# Exploring a nanobody's interface with a PqqD family chaperone

The target was a PqqD family peptide modification chaperone from Actinomycetaceae, possibly a single domain of the full protein.

Target sequence: MYKLAEEVSWNNVEDGAIVLVERSGEYMHLDKATCDFIDHLTNGQTVEQCIRRVAKIYPDENVTQIRMDYSTILQSLLDQRILEVV

Starting nanobody (VHH): QVQLVESGGGLVQAGGSLRLSCAASGRSFRSYDMGWFRQAPGKEREFVAAITSRDGRTYYADSVKGRFTISRDNAKNTVYLQMNSLKPEDTAVYYCAAAPPGLTPISEAVVLYWGQGTQVTVSS

This is the structural model for those sequences.
């Protein structure tokens, strides 16, 4: 279970979002796919459910590679304090 | 673990061109969003260009738009920076950077791996 961290400002743009982590003052750009991932996680979907959804959209992609990518993204979102575990 | 090694730096006259290369070794190069940063003497390191892994979308600092082009060759595990119409203000150490897919490295905060840097010097 995940939620957006406290003190995160979110601004949607054409190609994803610009996020300000107010605690550090850091701006970050997240692509549209990462924004979708965050949206699904914060609305109660599991990481595996998100991976399965992505695999259906891109059936030519290796599922193991998708899992690796999304695991790396998730860890980075936690490290940067964009997401928190509930 | 990813190692990044830059090459292609050197001395060039104003108005000239250089092409920087960044060779990556280690796992899963094609998964990373890649970028270039630069640091002039006495200044903070600044964003130059980035290219995403998923769709190849590119981003540029305003100071280099129209002059620099970032590209990647996933078969060769290499990212390039083509620098045209060089100015003395482009003089800096140029660093290759790797970030998680989908966290575009327009900010150092998302960078996971850095190269050691290559010097670019643009003379009048």
């Amino acid at each position: 279970m995940y939620k957006l961290a406290e003190e995160v400002s979110w601004n949607n743009v054409e190609d994803g979002a610009i996020v300000l982590v107010e605690r550090s003052g850091e701006y970050m750009h997240l692509d549209k796919a990462t924004c979708d991932f965050i949206d699904h996680l914060t609305n109660g979907q599991t990481v595996e459910q998100c991976i399965r959804r992505v695999a259906k959209i891109y059936p030519d992609e290796n599922v193991t590679q998708i899992r690796m990518d999304y695991s790396t993204i998730l860890q980075s979102l936690l490290d940067q304090r964009i997401l928190e575990v509930v | 673990q990813v190692q990044l090694v830059e090459s292609g730096g050197g001395l060039v006259q104003a108005g000239g061109s250089l092409r920087l290369s960044c060779a990556a070794s280690g796992r899963s190069f094609r998964s990373y969003d890649m970028g270039w940063f630069r640091q002039a003497p006495g200044k903070e390191r600044e964003f130059v260009a980035a290219i995403t892994s998923r769709d190849g979308r590119t981003y540029y600092a305003d100071s280099v738009k129209g002059r620099f082009t970032i590209s990647r060759d996933n078969a060769k595990n290499t990212v390039y920076l083509q620098m045209n119409s060089l100015k003395p203000e482009d003089t800096a150490v140029y660093y290759c950077a790797a970030a998680p897919p989908g966290l575009t490295p327009i900010s150092e905060a998302v960078v996971l791996y850095w190269g050691q840097g290559t010097q670019v010097t643009v003379s009048s």

The site combined a strand, running from target Glu26 to Asp31, with neighbouring helical surfaces that included Thr34, Asp69, Tyr70, Thr72 and Ser76. Target Asp15 lay in a nearby loop. The nanobody approached mainly through its CDR2 and CDR3 loops. Residues are numbered sequentially along each chain, without an antibody numbering scheme.

All structures and outcomes here came from computer predictions, and none was measured. Each mutant was made from the running best, initially the starting nanobody, and compared with it.

## 1. G102H

With G102H in CDR3, the nanobody was predicted to bind far worse. Binder Gly102 had used its backbone to hydrogen-bond with the backbone of target Asp31 and with Thr34. The histidine mutant could not be placed reliably on the target, suggesting that this close approach left no room for a ring.

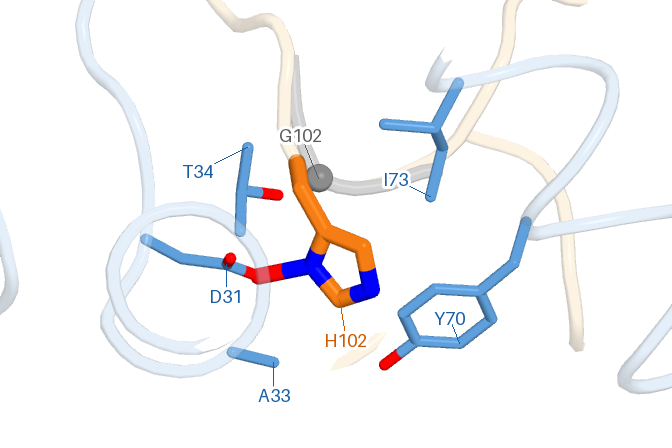
G102H is shown near target Asp31, Ala33, Thr34, Tyr70 and Ile73, with the old side chain gray, the new one orange and target residues blue. Throughout, dashed lines are the polar contacts of just the one model drawn; the description keeps to bonds found in a majority of the models.

## 2. S31N

The CDR1 mutation S31N was predicted to bind worse. Binder Ser31 had made no consistent contact with the target, and the asparagine mutant had no dependable binding pose. The contacts therefore did not explain the setback, and serine stayed.

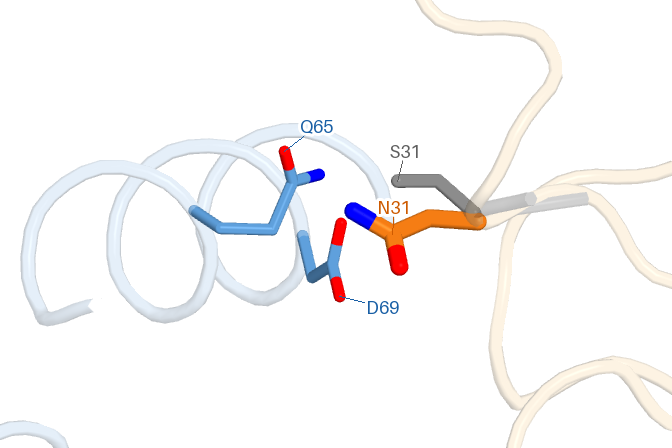
S31N is shown near target Gln65 and Asp69, with the mutant laid onto the earlier design's pose.

## 3. T104I

T104I, in CDR3, was predicted to bind better and became the running best. Binder Thr104 had rested against target His29 and hydrogen-bonded to it, in addition to pairing with it backbone to backbone. Isoleucine gave up the extra hydrogen bond but kept the pairing and the packing. A larger nonpolar surface against the histidine may have been worth more than a hydroxyl.

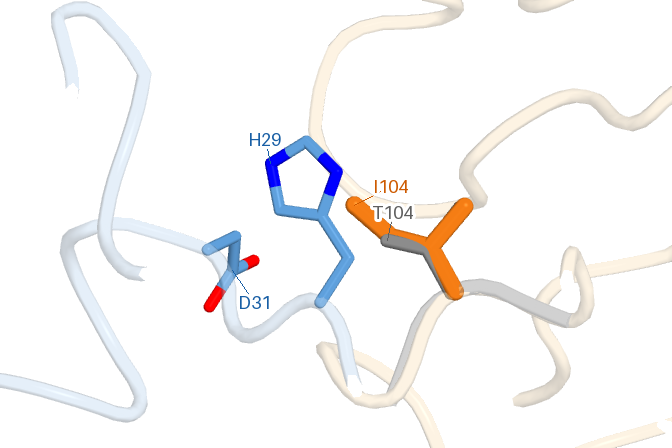
T104I is shown with target His29 and Asp31.

## 4. Y59W

Predicted binding was far worse for the CDR2 mutation Y59W. Binder Tyr59 had hydrogen-bonded to target Asp15 while lying against His29. Tryptophan did neither and only grazed Asp15. Its larger ring system, lacking tyrosine's hydroxyl, apparently could not serve both partners.

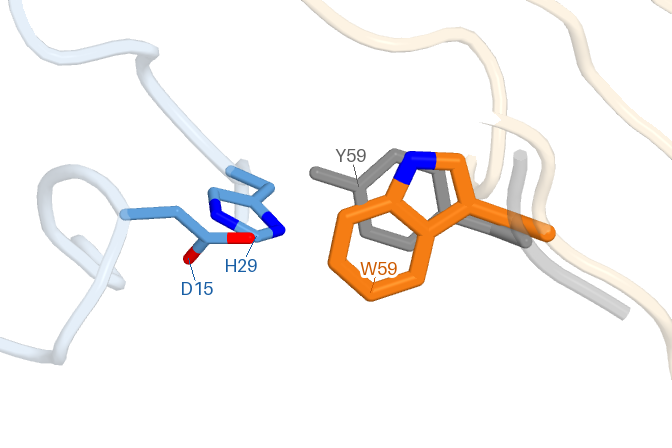
Y59W is shown with target Asp15 and His29.

## 5. P101I

The mutant carrying P101I in CDR3 was predicted to bind far better, so it took over as the running best. Binder Pro101 had touched target Asp69 and Ile73, whereas isoleucine touched only Asp69. Elsewhere, binder Tyr59 gained packing against target Asp15. These small changes hardly explained so large a gain, although removing proline's backbone constraint may have let the loop settle more comfortably.

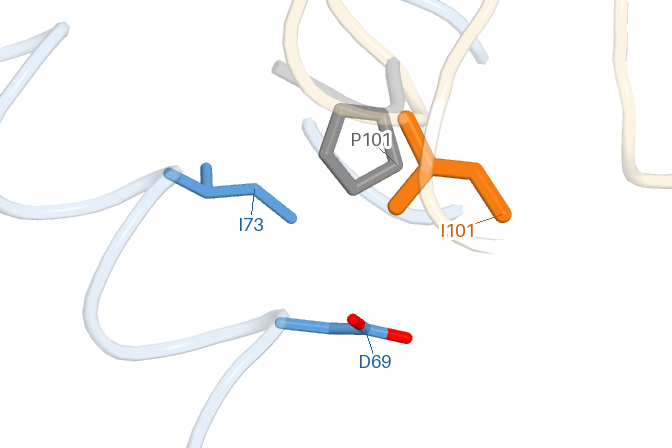
P101I is shown with target Asp69 and Ile73.

## 6. G102H

On the updated running best, G102H was predicted to bind far worse. The nanobody shifted on the target, and His102 held no stable contact where glycine had bonded to target Asp31 and Thr34. Binder Arg54 also lost its salt bridge to target Asp31, its packing against Ala33 and its hydrogen bond to Tyr70. Crowding at one position seemed to have disturbed a second loop.

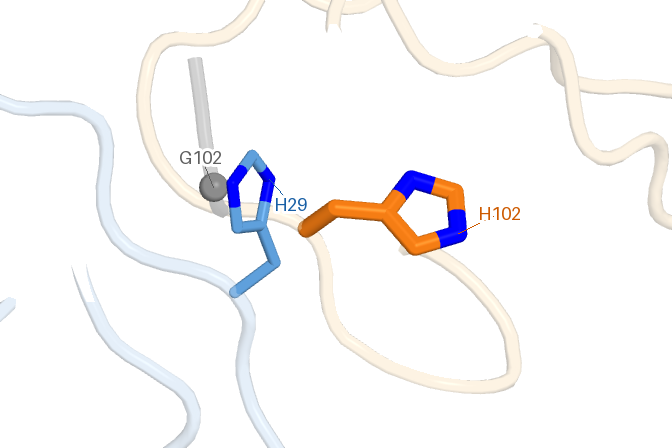
G102H is shown with target His29, with the old binder laid onto the new pose.

## 7. Y59W

Returning to Y59W in CDR2 gave a mutant predicted to bind worse. This time tryptophan remained against target His29, but tyrosine's hydrogen bond and packing with Asp15 both disappeared. The hydrogen bond had now been lost in both backgrounds, pointing to the tyrosine hydroxyl as a useful partner for that aspartate.

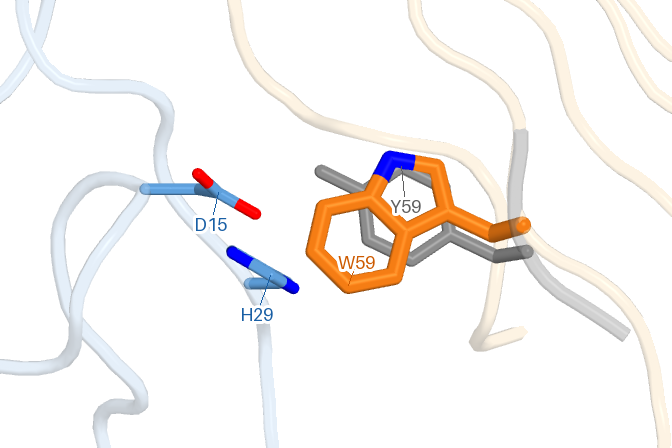
Y59W is shown beside target Asp15 and His29.

## 8. G102V

G102V left the nanobody predicted to bind far worse. Glycine's backbone bonds to target Asp31 and Thr34 gave way to a model with no trustworthy pose. Valine is smaller than histidine, yet it fared poorly too. This CDR3 position probably needed either the absence of a side chain or a backbone shape that glycine adopts most easily.

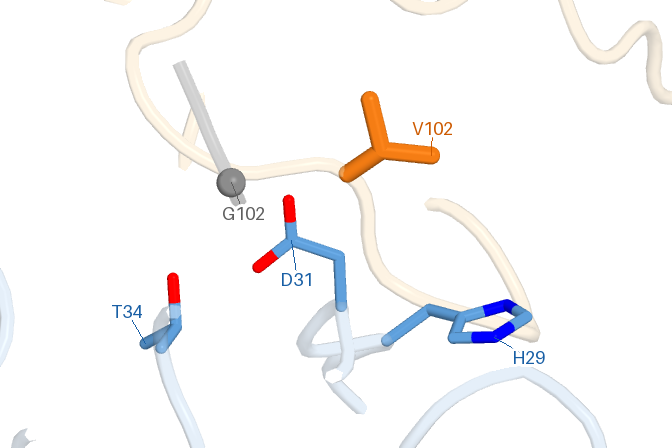
G102V is shown near target His29, Asp31 and Thr34, with the mutant laid onto the earlier design's pose.

## 9. L112Y

For L112Y, late in CDR3, the prediction was far worse binding. Binder Leu112 had only brushed target Thr72 and Ser76, while tyrosine pressed against Ser76. However, binder Arg54 lost its hydrogen bond to target Tyr70, and binder Asp33 came close to target Asp31, bringing two negative charges together. The bulkier ring may have gained its local contact at the expense of the wider fit.

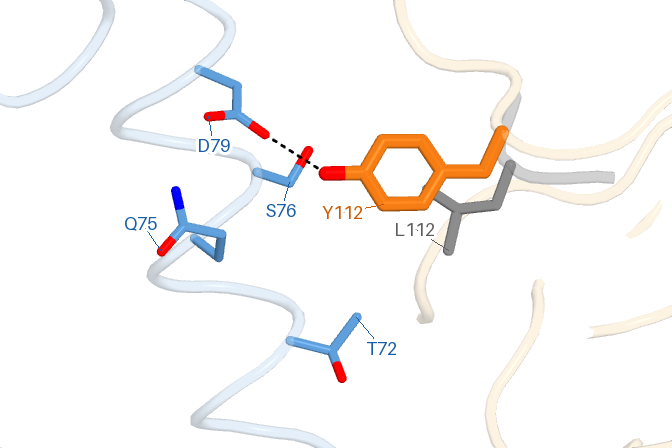
L112Y is shown with target Thr72, Gln75, Ser76 and Asp79.

## 10. L103S

The CDR3 mutant L103S was predicted to bind far worse. Binder Leu103 had made only light contact with target His29, Leu30, Thr34, Ser76 and Leu77, but with serine the model found no convincing placement. Leucine plausibly filled a partly hydrophobic space between the strand and the helices, which a short polar side chain would leave open.

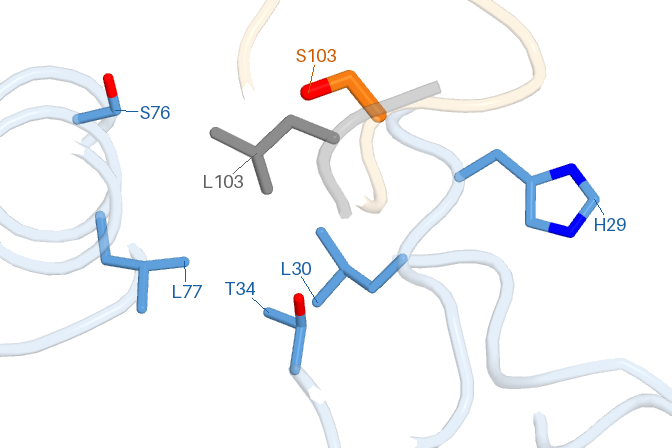
L103S is shown near target His29, Leu30, Thr34, Ser76 and Leu77, with the mutant laid onto the earlier design's pose.

## 11. I104L

Predicted binding became worse with I104L. In the running best, binder Ile104 lay against both target His29 and Asp31. Leucine preserved the backbone pairing and packing with His29 but lost Asp31. Since the two side chains are isomers, shape probably mattered: isoleucine branches at the beta carbon, next to the backbone, which tends to suit strand-like pairing.

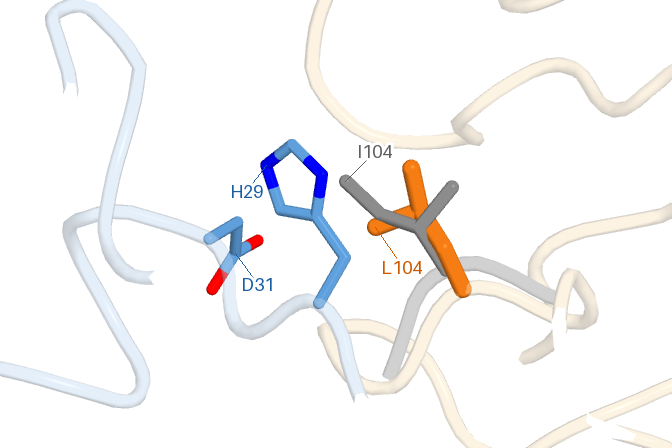
I104L is shown with target His29 and Asp31.

## 12. I106T

I106T, also in CDR3, was predicted to bind better and was carried forward as the running best. Binder Ile106 had leaned on target His29. Threonine gave up that contact, and its backbone formed a hydrogen bond to target Tyr27. The smaller side chain may have let the loop sit more easily along the strand.

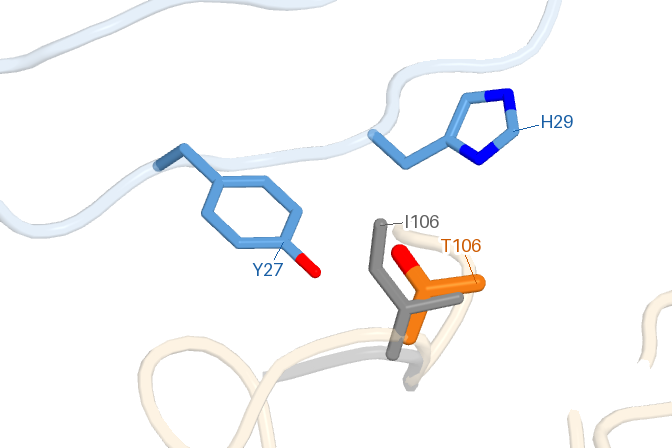
I106T is shown with target Tyr27 and His29.

## 13. I101F

With I101F, the nanobody was predicted to bind worse. Phenylalanine kept isoleucine's contact with target Asp69 and also reached Tyr70 and Ile73. Meanwhile, binder Arg54 lost both its salt bridge to target Asp31 and its hydrogen bond to Tyr70. The added packing apparently did not make up for those polar interactions.

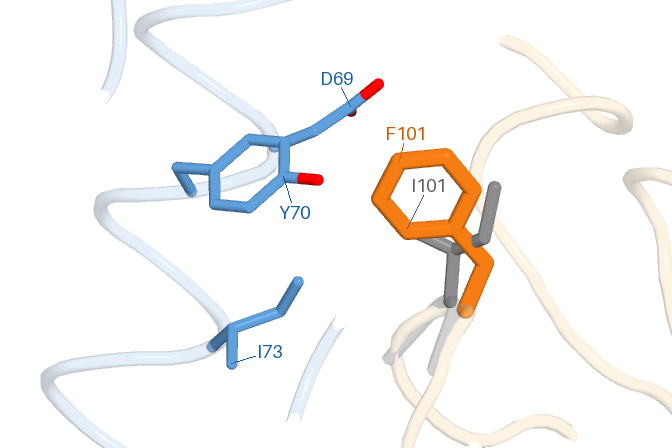
I101F is shown with target Asp69, Tyr70 and Ile73.

## 14. T106V

T106V was predicted to bind about as well as the running best, which kept its threonine. The backbone hydrogen bond from binder position 106 to target Tyr27 disappeared, and valine merely skimmed Tyr27 and His29. Because valine and threonine are similar in size, the earlier gain over isoleucine probably owed more to reduced bulk than to that bond or the hydroxyl.

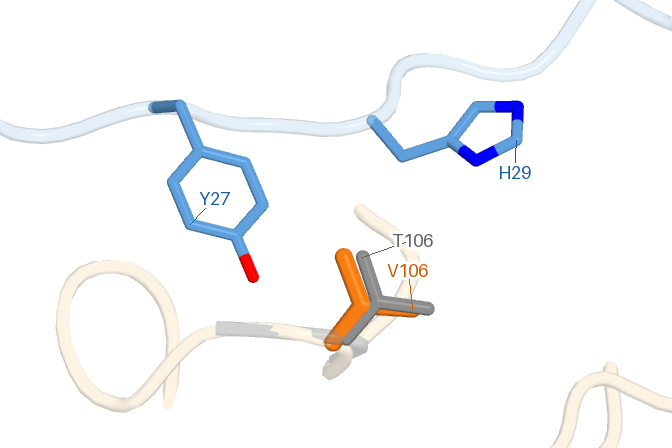
T106V is shown with target Tyr27 and His29.

## 15. S28N

Predicted binding was essentially unchanged by S28N in CDR1, and the mutation was not kept. Binder Ser28 had lightly touched target Gln65, and asparagine added an equally faint contact with Met68. Binder Thr106 also gained a hydrogen bond to target His29, without evident benefit. Position 28 appeared to lie at the fringe of the interface.

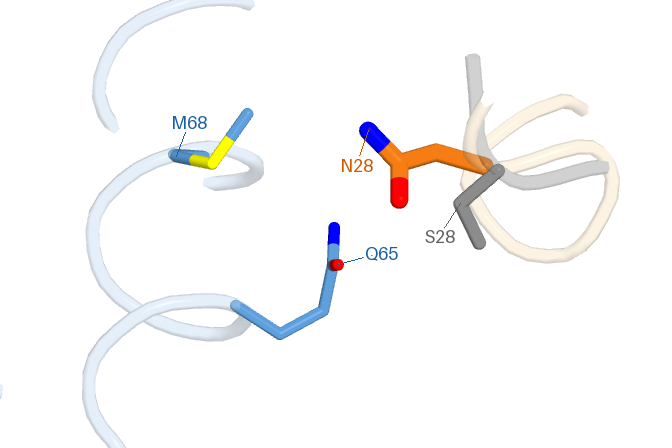
S28N is shown with target Gln65 and Met68.

## 16. R57Y

The CDR2 mutation R57Y was predicted to bind worse. Binder Arg57 had lain against target Asp15 and formed a salt bridge with it, whereas tyrosine made no lasting contact with the target. A neutral ring was presumably a poor substitute for a flexible, positively charged side chain beside this acidic residue.

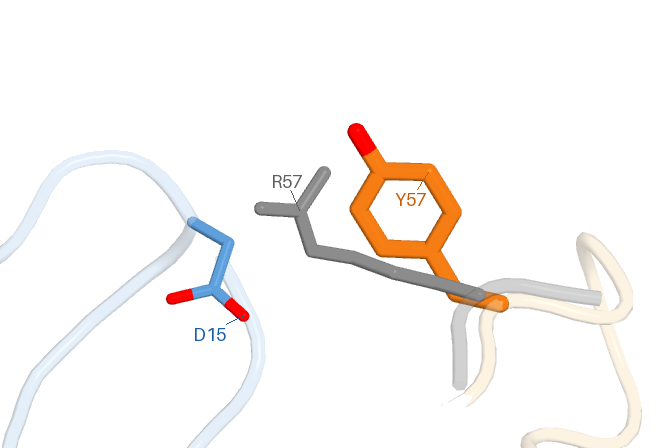
R57Y is shown with target Asp15.

## The best design

The overall best combined T104I, P101I and I106T, all in CDR3. It was predicted to bind far better than the starting nanobody, and its interface was modelled with confidence.

Final sequence: QVQLVESGGGLVQAGGSLRLSCAASGRSFRSYDMGWFRQAPGKEREFVAAITSRDGRTYYADSVKGRFTISRDNAKNTVYLQMNSLKPEDTAVYYCAAAPIGLIPTSEAVVLYWGQGTQVTVSS

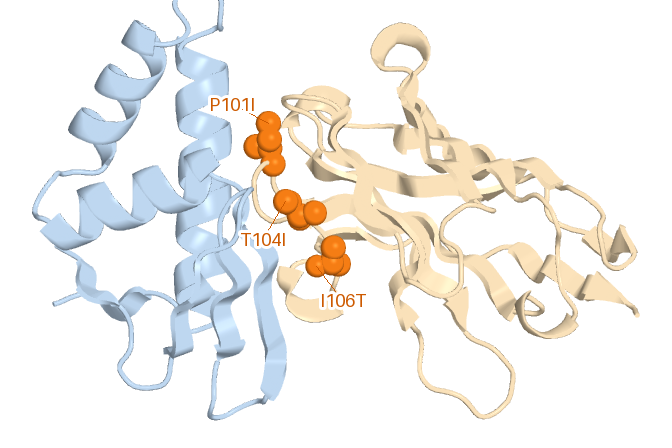
The whole final complex is shown with the target pale blue, the binder pale orange and the side chains that differ from the start as orange spheres.

## What this target wants from a binder

The predictions favored a CDR3 that followed the target's strand closely. Binder Gly102 and Ile104 supplied backbone pairing with target Asp31 and His29, and Leu103 appeared to provide hydrophobic filling between them. Isoleucine was preferred to threonine or leucine at binder position 104, and to proline or phenylalanine at 101. Position 106 suited a compact side chain, with threonine and valine performing alike.

Around this core, the predictions favored positive charges and hydrogen-bond donors facing the target's aspartates. Binder Arg57 and Tyr59 both engaged target Asp15. Binder Arg54 bridged to target Asp31 and bonded to Tyr70; it was never mutated, but several poorer mutants disrupted its contacts. In the final model, binder Ser31 also hydrogen-bonded to target Gln65 and Asp69. Binder Pro100, Ser107, Ala109 and Val110 added contacts with the strand and helices, though their preferences went untested.

The predictions argued against replacing binder Gly102, making Leu103 small and polar, lengthening Ser31 to asparagine, or giving up the interactions with target Asp15. They also disfavored aromatic rings at binder positions 101 and 112, where extra local packing came with the loss of polar contacts elsewhere.